# Tuning a minibinder against shikimate kinase

The target is a bacterial shikimate kinase.

Target sequence: MGFQGGFVKGFVHGTGTSPEELSGSLMSMKIERIFLTGFMGSGKTVVGRVLADRLGWDFLDTDELVERRSGMTIPELFDVSEEAFRRWEHICLVEVAGSSRAVVALGGGALTREENWDVVRGKGPVVCLWTEPEIILRRVREDTYRPLLAGLDDEGKLRRIKELLEVRRPYYLRSDIVIRTDMRTPEEVAEEIVRLLGLRP

Starting binder sequence: MSEKAKKFKELFEKLIELSKKQPELQKVAKENLKEFEELVEKGKVNYKPHLKIAKGLFNRIKDLTEEEIKEVEEMLKELE

Backbone model:
Amino acid sequence: MGFQGGFVKGFVHGTGTSPEELSGSLMSMKIERIFLTGFMGSGKTVVGRVLADRLGWDFLDTDELVERRSGMTIPELFDVSEEAFRRWEHICLVEVAGSSRAVVALGGGALTREENWDVVRGKGPVVCLWTEPEIILRRVREDTYRPLLAGLDDEGKLRRIKELLEVRRPYYLRSDIVIRTDMRTPEEVAEEIVRLLGLRP
Amino acid sequence: MSEKAKKFKELFEKLIELSKKQPELQKVAKENLKEFEELVEKGKVNYKPHLKIAKGLFNRIKDLTEEEIKEVEEMLKELE
């Protein structure tokens, strides 16, 4: 299976459904939206766009929406406080959580907040994209747009990435599906998501 | 509290009132006011980002009357 050596298929989100019930329930459910979670640099945007295009659905990115709705960049919001950003993140998530036929990419810390989890649970499958910390570093090292890594050299960034991933792991494991992205194209990852969710084209 | 800080407080209080039918938005407006007041007390407030936040919240409030819109727009103009 394409996810060997990492996280495996999870349970149906928010129901506590057994693996057998998960399979049957997914085959009978009308899936109208998919939520993508995962750490920064895990490919949520690229995979999400490919997945949405494959399904003929809209693609929505909550970080982009936060900037559009607030009129502020994410770094500008963090200059006020991390909580100022998180408040806008929640508003934007509430706005899009009921969207029909949409792939919704969430900010990497969004689902660590219980209020955000409550918004998305039961509204569609949650898919976590997992990427190894070293690969994340290579993708984000030159990106000054990442307030949580600002002011750190590469060694400091890697240490921070590992620390944040450890803290966030329990929240990512709440996902219905966890998929490793390492050594895979966005198209391969999107195809696997379609297969696992029973959304055969 | 400075005159500018008082006007920002009045603006956030108006946004809280106008967002009462949107509980999640109203909660966010209340939390922004609380944070603003804490920063003012500490002498650490930067007003420009708070004006942007207020404008963003205003733009999310639904079903406002023309009079309510005009009132908030005037309050925002005074703080520019």
């Amino acid at each position: 299976m394409g996810f060997q050596g990492g996280f495996v298929k999870g349970f149906v989100h928010g129901t506590g459904t057994s693996p057998e019930e998960l399979s049957g329930s997914l085959m009978s459910m009308k899936i109208e939206r998919i939520f993508l979670t995962g750490f920064m640099g895990s490919g949520k945007t690229v995979v999400g766009r490919v997945l949405a295009d494959r399904l003929g659905w809209d693609f929505l990115d909550t970080d982009e929406l936060v900037e559009r709705r607030s009129g502020m960049t994410i770094p500008e919001l963090f200059d006020v406080s991390e909580e100022a950003f998180r408040r806008w993140e929640h508003i934007c998530l509430v706005e899009v959580a009921g969207s029909s036929r949409a792939v919704v990419a969430l900010g990497g810390g969004a689902l660590t907040r219980e209020e955000n989890w409550d918004v998305v649970r039961g509204k569609g499958p949650v898919v976590c994209l997992w990427t190894e910390p070293e690969i994340i570093l290579r993708r984000v090292r030159e990106d000054t747009y990442r307030p949580l890594l600002a002011g750190l050299d590469d060694e400091g960034k890697l240490r921070r990435i590992k620390e944040l991933l450890e803290v966030r792991r329990p929240y990512y494991l709440r996902s219905d599906i966890v998929i490793r992205t390492d050594m895979r194209t966005p198209e391969e990852v999107a195809e696997e998501i379609v297969r696992l969710l029973g959304l055969r084209p | 509290m400075s005159e500018k800080a008082k006007k920002f407080k009045e603006l956030f209080e108006k946004l809280i009132e106008l967002s009462k039918k949107q509980p999640e938005l109203q909660k966010v407006a209340k939390e922004n006011l609380k944070e603003f007041e804490e920063l003012v007390e500490k002498g650490k407030v930067n007003y420009k980002p708070h004006l942007k936040i207020a404008k963003g919240l205003f733009n999310r409030i639904k079903d406002l009357t023309e009079e309510e819109i005009k009132e908030v727009e005037e309050m925002l103009k005074e703080l520019e």

All structures and binding outcomes here come from a prediction model, not from measurement.

## Step 1: I53Q

What does I53Q, in the binder's third helix, do to the starting design?

The mutation is predicted to be strongly deleterious. I53 rests against target V80, whereas with glutamine the binder cannot be placed reliably. A polar amide may be a poor partner for that hydrophobic surface. The starting sequence remains the working design.

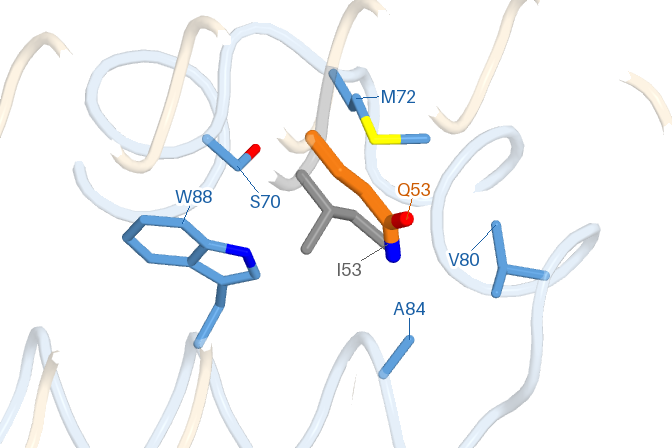
Binder mutation I53Q near target M72, V80 and W88, with the old side chain gray, the new one orange and target residues blue. Only one of the repeated predictions is pictured each time, with dashes for its possible hydrogen bonds; the description keeps to bonds found in a majority of the models.

## Step 2: G56N

How does G56N, a turn further along that helix, fare?

This variant is predicted to bind far worse and is dropped. G56 only grazes target R69, S70 and W88, and asparagine yields no trustworthy complex. Glycine, lacking a side chain, may allow a close approach that asparagine obstructs.

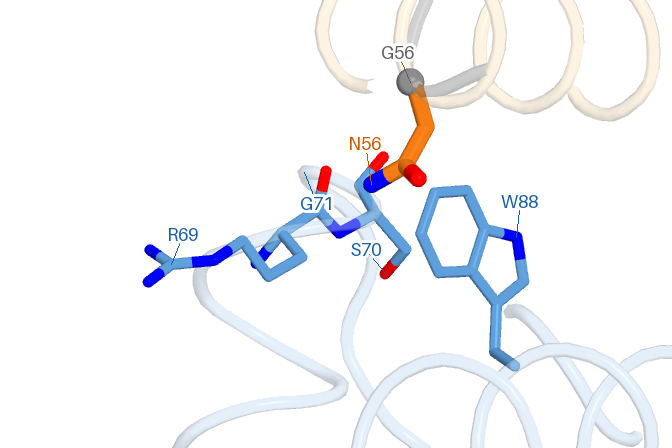
G56N overlaid on the earlier pose, beside target R69, S70 and W88.

## Step 3: E24H

What follows from E24H in the binder's second helix?

The mutation is predicted to be beneficial and enters the working design. E24 hydrogen-bonds to target H90. Histidine keeps that bond and also packs against target H90 and V94, so the gain probably comes from a ring that offers both polar atoms and a flat packing surface.

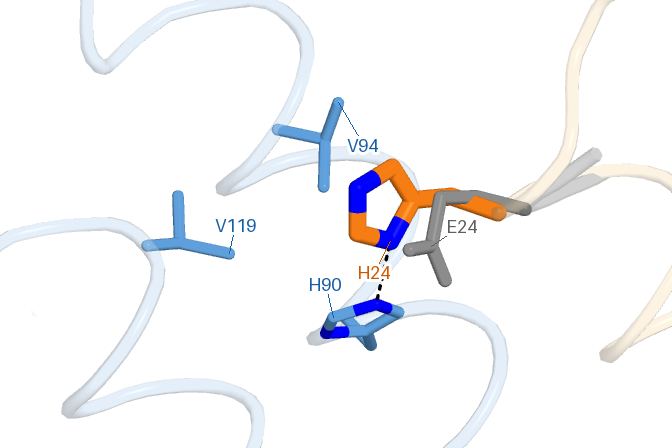
E24H with target H90 and V94.

## Step 4: E35V

What is the effect of E35V, later in the second helix?

The variant is far inferior by the score and is discarded. E35 hydrogen-bonds to target S81 and forms a salt bridge with target R87. Valine can do neither, which may explain why no dependable binding mode emerges.

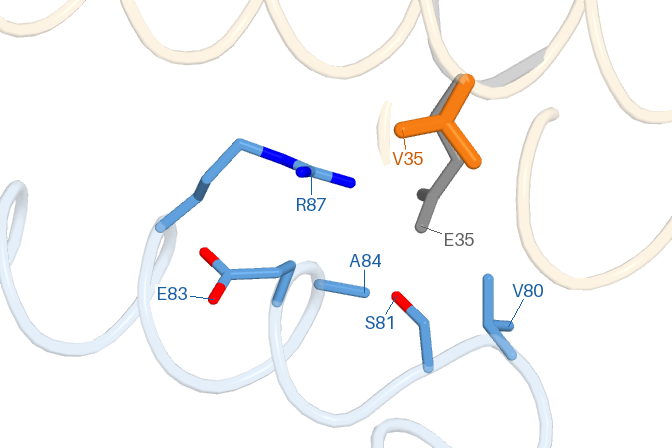
E35V overlaid on the earlier pose, near target S81 and R87.

## Step 5: E35Y

How does the aromatic substitution E35Y compare with the working design?

It is predicted to bind much worse, so E35 stays. The binder's placement becomes uncertain. Tyrosine can hydrogen-bond, but it is bulky and uncharged, and presumably cannot stand in for a carboxylate between target S81 and R87.

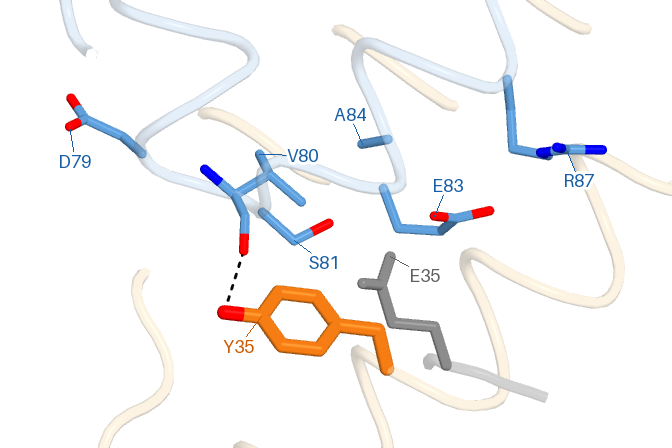
E35Y with target V80, S81 and R87.

## Step 6: G56P

What happens with G56P in the third helix?

The mutation is predicted to be highly deleterious and is left behind. G56 lies just within reach of target R69 and W88, while proline gives no credible complex. Like asparagine, it adds bulk where room may be scarce, and it also tends to disrupt helices.

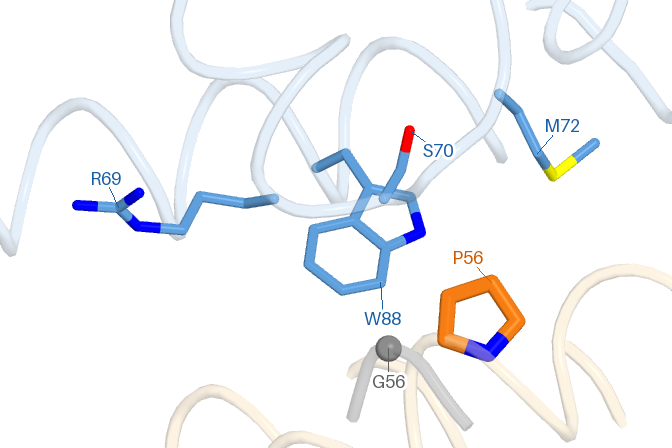
G56P with target R69, S70 and W88.

## Step 7: E35S

How does a small polar residue, introduced by E35S, perform?

By the score it is greatly inferior, and the working design is unchanged. The model cannot settle on a complex. Serine lacks the reach and charge that E35 brings to target S81 and R87, suggesting that polarity alone is insufficient.

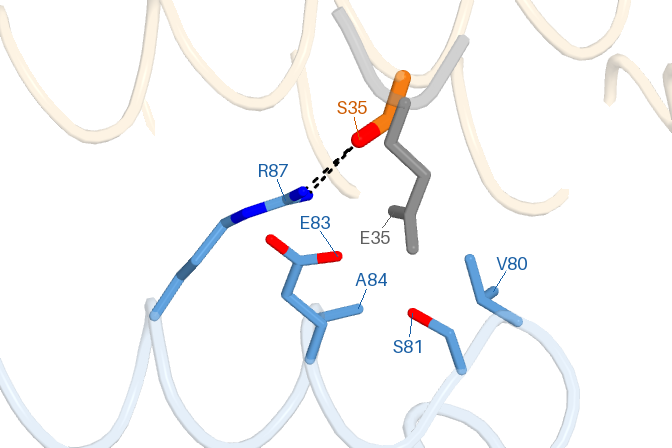
E35S with target S81, A84 and R87.

## Step 8: I53A

What comes of shortening a third-helix side chain with I53A?

The variant is predicted to bind far worse and is not kept. No reliable arrangement is found. Alanine is nonpolar but probably too short to reproduce the packing of I53 against target V80.

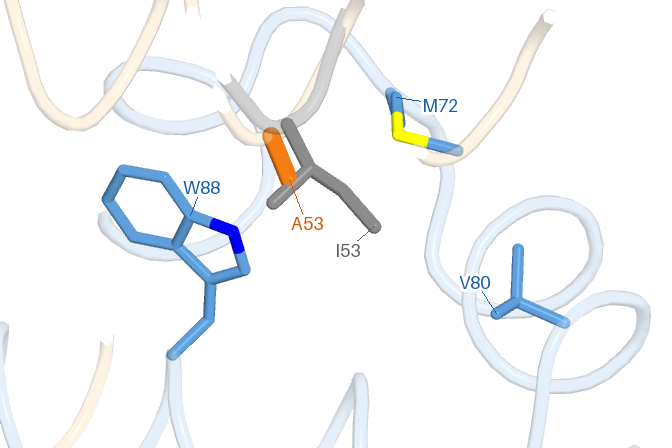
I53A overlaid on the earlier pose, near target M72, V80 and W88.

## Step 9: I53F

And what comes of enlarging it with I53F?

This is predicted to be deleterious, though less severely, and isoleucine stays. Phenylalanine trades target V80 for L77, A84 and W88. Binder E31 gains a salt bridge and a backbone hydrogen bond with target R87, and binder P49 meets target D79. However, binder N32 loses its hydrogen bond and packing with R87, and binder H24 stops packing against target H90. The ring seems to fit only at a cost elsewhere.

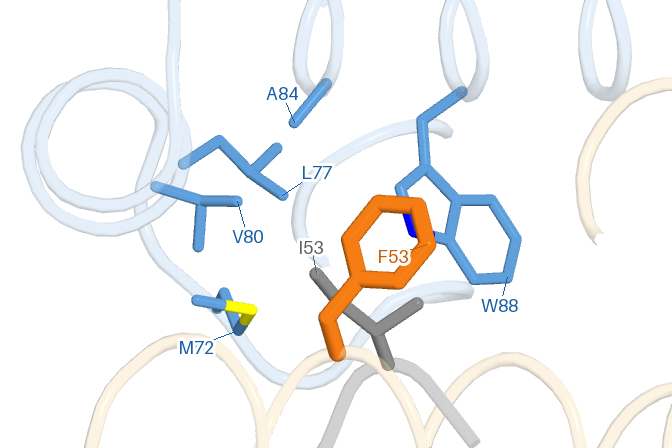
I53F with target L77, V80, A84 and W88.

## Step 10: P49A

What does P49A do, earlier in the third helix?

The mutation is predicted to be strongly beneficial and joins H24 in the working design. P49 packs against target V80, whereas alanine merely brushes target M72 and V80. Lighter contact does not explain the gain. Alanine may favor the helix or let it settle more comfortably against the target.

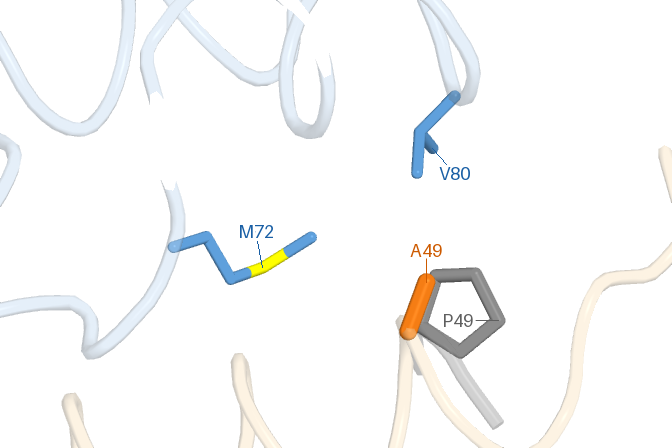
P49A with target M72 and V80.

## Step 11: I53Q

How does I53Q fare now that the binder carries H24 and A49?

It is far inferior by the score and is set aside. Here I53 only skims target M72, V80 and W88, while glutamine packs against M72 and V80 in a shifted pose. Binder A49 gains packing with target D79 and V80, and binder K52 with target E76, but binder H24 loses its hold on target H90 and V94. That distant loss may outweigh the local gains.

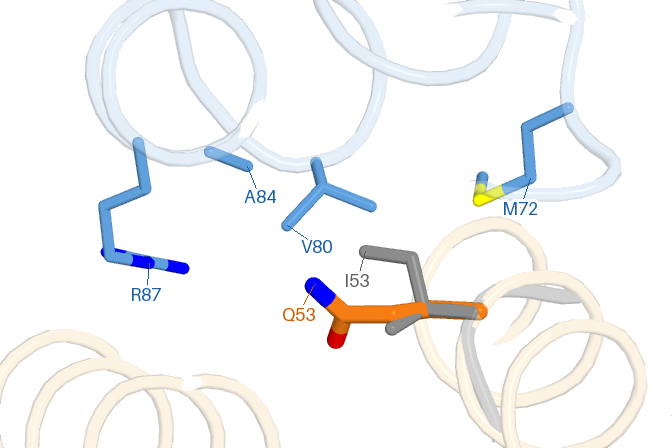
I53Q near target M72 and V80, with the old binder overlaid on the new pose.

## Step 12: I53M

What about a flexible hydrophobic residue, through I53M?

The variant is predicted to bind much worse, so I53 remains. Its light contacts with target M72, V80 and W88 give way to an unresolved binding mode. Taken with glutamine, alanine and phenylalanine, this suggests that isoleucine's compact, branched shape matters beyond hydrophobicity.

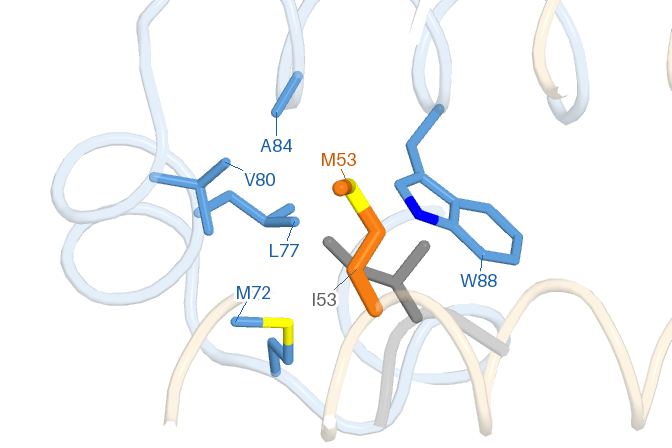
I53M with target M72, V80 and W88.

## Step 13: N32T and R60M

What results from combining N32T in the second helix with R60M in the third?

The pair is superior by the score, and both mutations enter the working design. T32 keeps the hydrogen bond to target R87 but loses asparagine's packing there. M60 gives up a salt bridge with target E95, retains packing against target R69 and W88, and adds target I91. It also removes a positive charge close to R69. Meanwhile, binder H24 no longer packs against target H90, nor binder V28 against I91. Relief of repulsion could contribute, but neither mutation is tested alone, so the credit cannot be assigned.

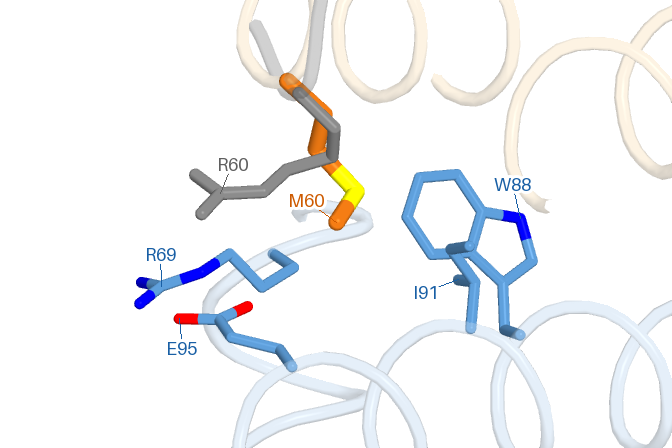
R60M with target R69, W88, I91 and E95.

## Step 14: E31D

What is the outcome of E31D in the second helix?

The mutation is predicted to be roughly neutral and is not adopted. Both side chains lie against target R87 and carry the same charge, so the exact length appears to matter little.

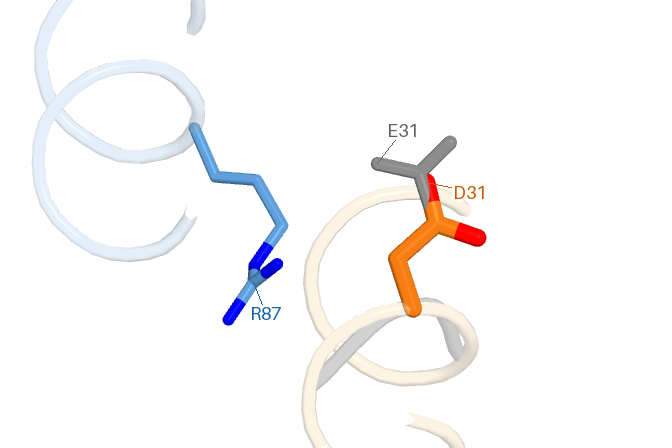
E31D with target R87.

## Step 15: L25V and E35A

How do L25V and E35A, both in the second helix, fare together?

The pair is predicted to bind far worse and is not carried forward. V25 retains only a trace of leucine's contact with target I91, although binder V28 now packs there. A35 loses the hydrogen bond to target S81 and the salt bridge with target R87, which it now scarcely reaches. Earlier results make E35A a plausible cause, but the effect of L25V cannot be separated out.

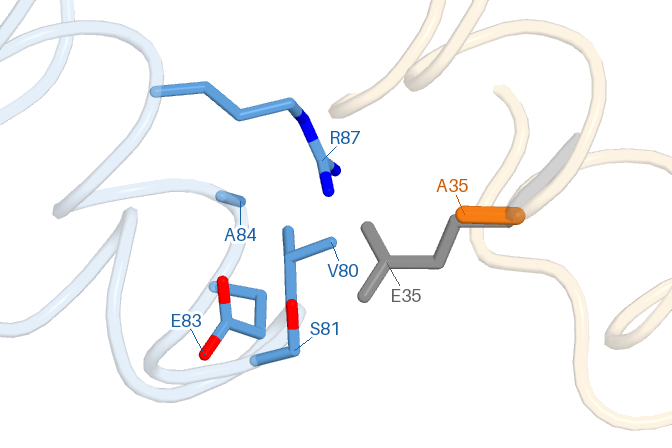
E35A with target S81 and R87.

## What the target asks of a binder

The best design carries E24H, N32T, P49A and R60M. It is predicted to bind far better than the start, with a confidently modelled interface.

Final binder sequence: MSEKAKKFKELFEKLIELSKKQPHLQKVAKETLKEFEELVEKGKVNYKAHLKIAKGLFNMIKDLTEEEIKEVEEMLKELE

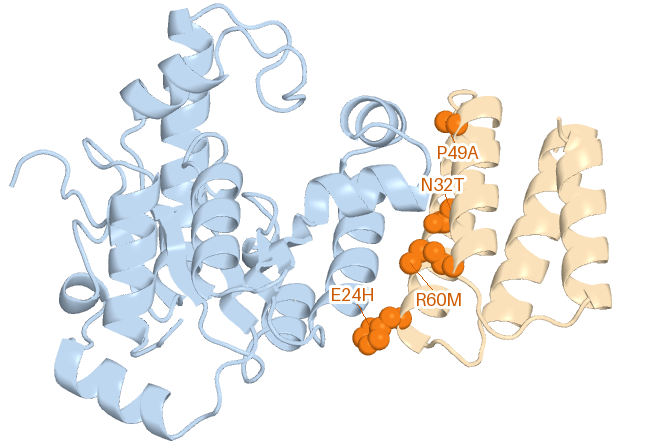
The final complex, with the target pale blue, the binder pale orange and side chains that differ from the start as orange spheres.

On the binder's second helix, the predictions favor glutamate at 35, linking target S81 and R87, and histidine at 24, engaging target H90 and V94. Binder V28, E31 and hydrogen-bonding T32 surround target R87, with aspartate about as good at 31. Binder L25 covers target I91.

On the third helix, they favor alanine over proline at 49, isoleucine at 53 beside target M72, and glycine at 56. Methionine at 60, favored in combination with T32, lies against target R69, W88 and I91. Binder L57 also covers W88, while binder K52 packs against M72 and pairs with target E76. Like V28, these last two positions are untested.

The predictions argue against removing the charge at binder position 35, adding bulk at 56 or reshaping the side chain at 53, even when the replacement makes new contacts.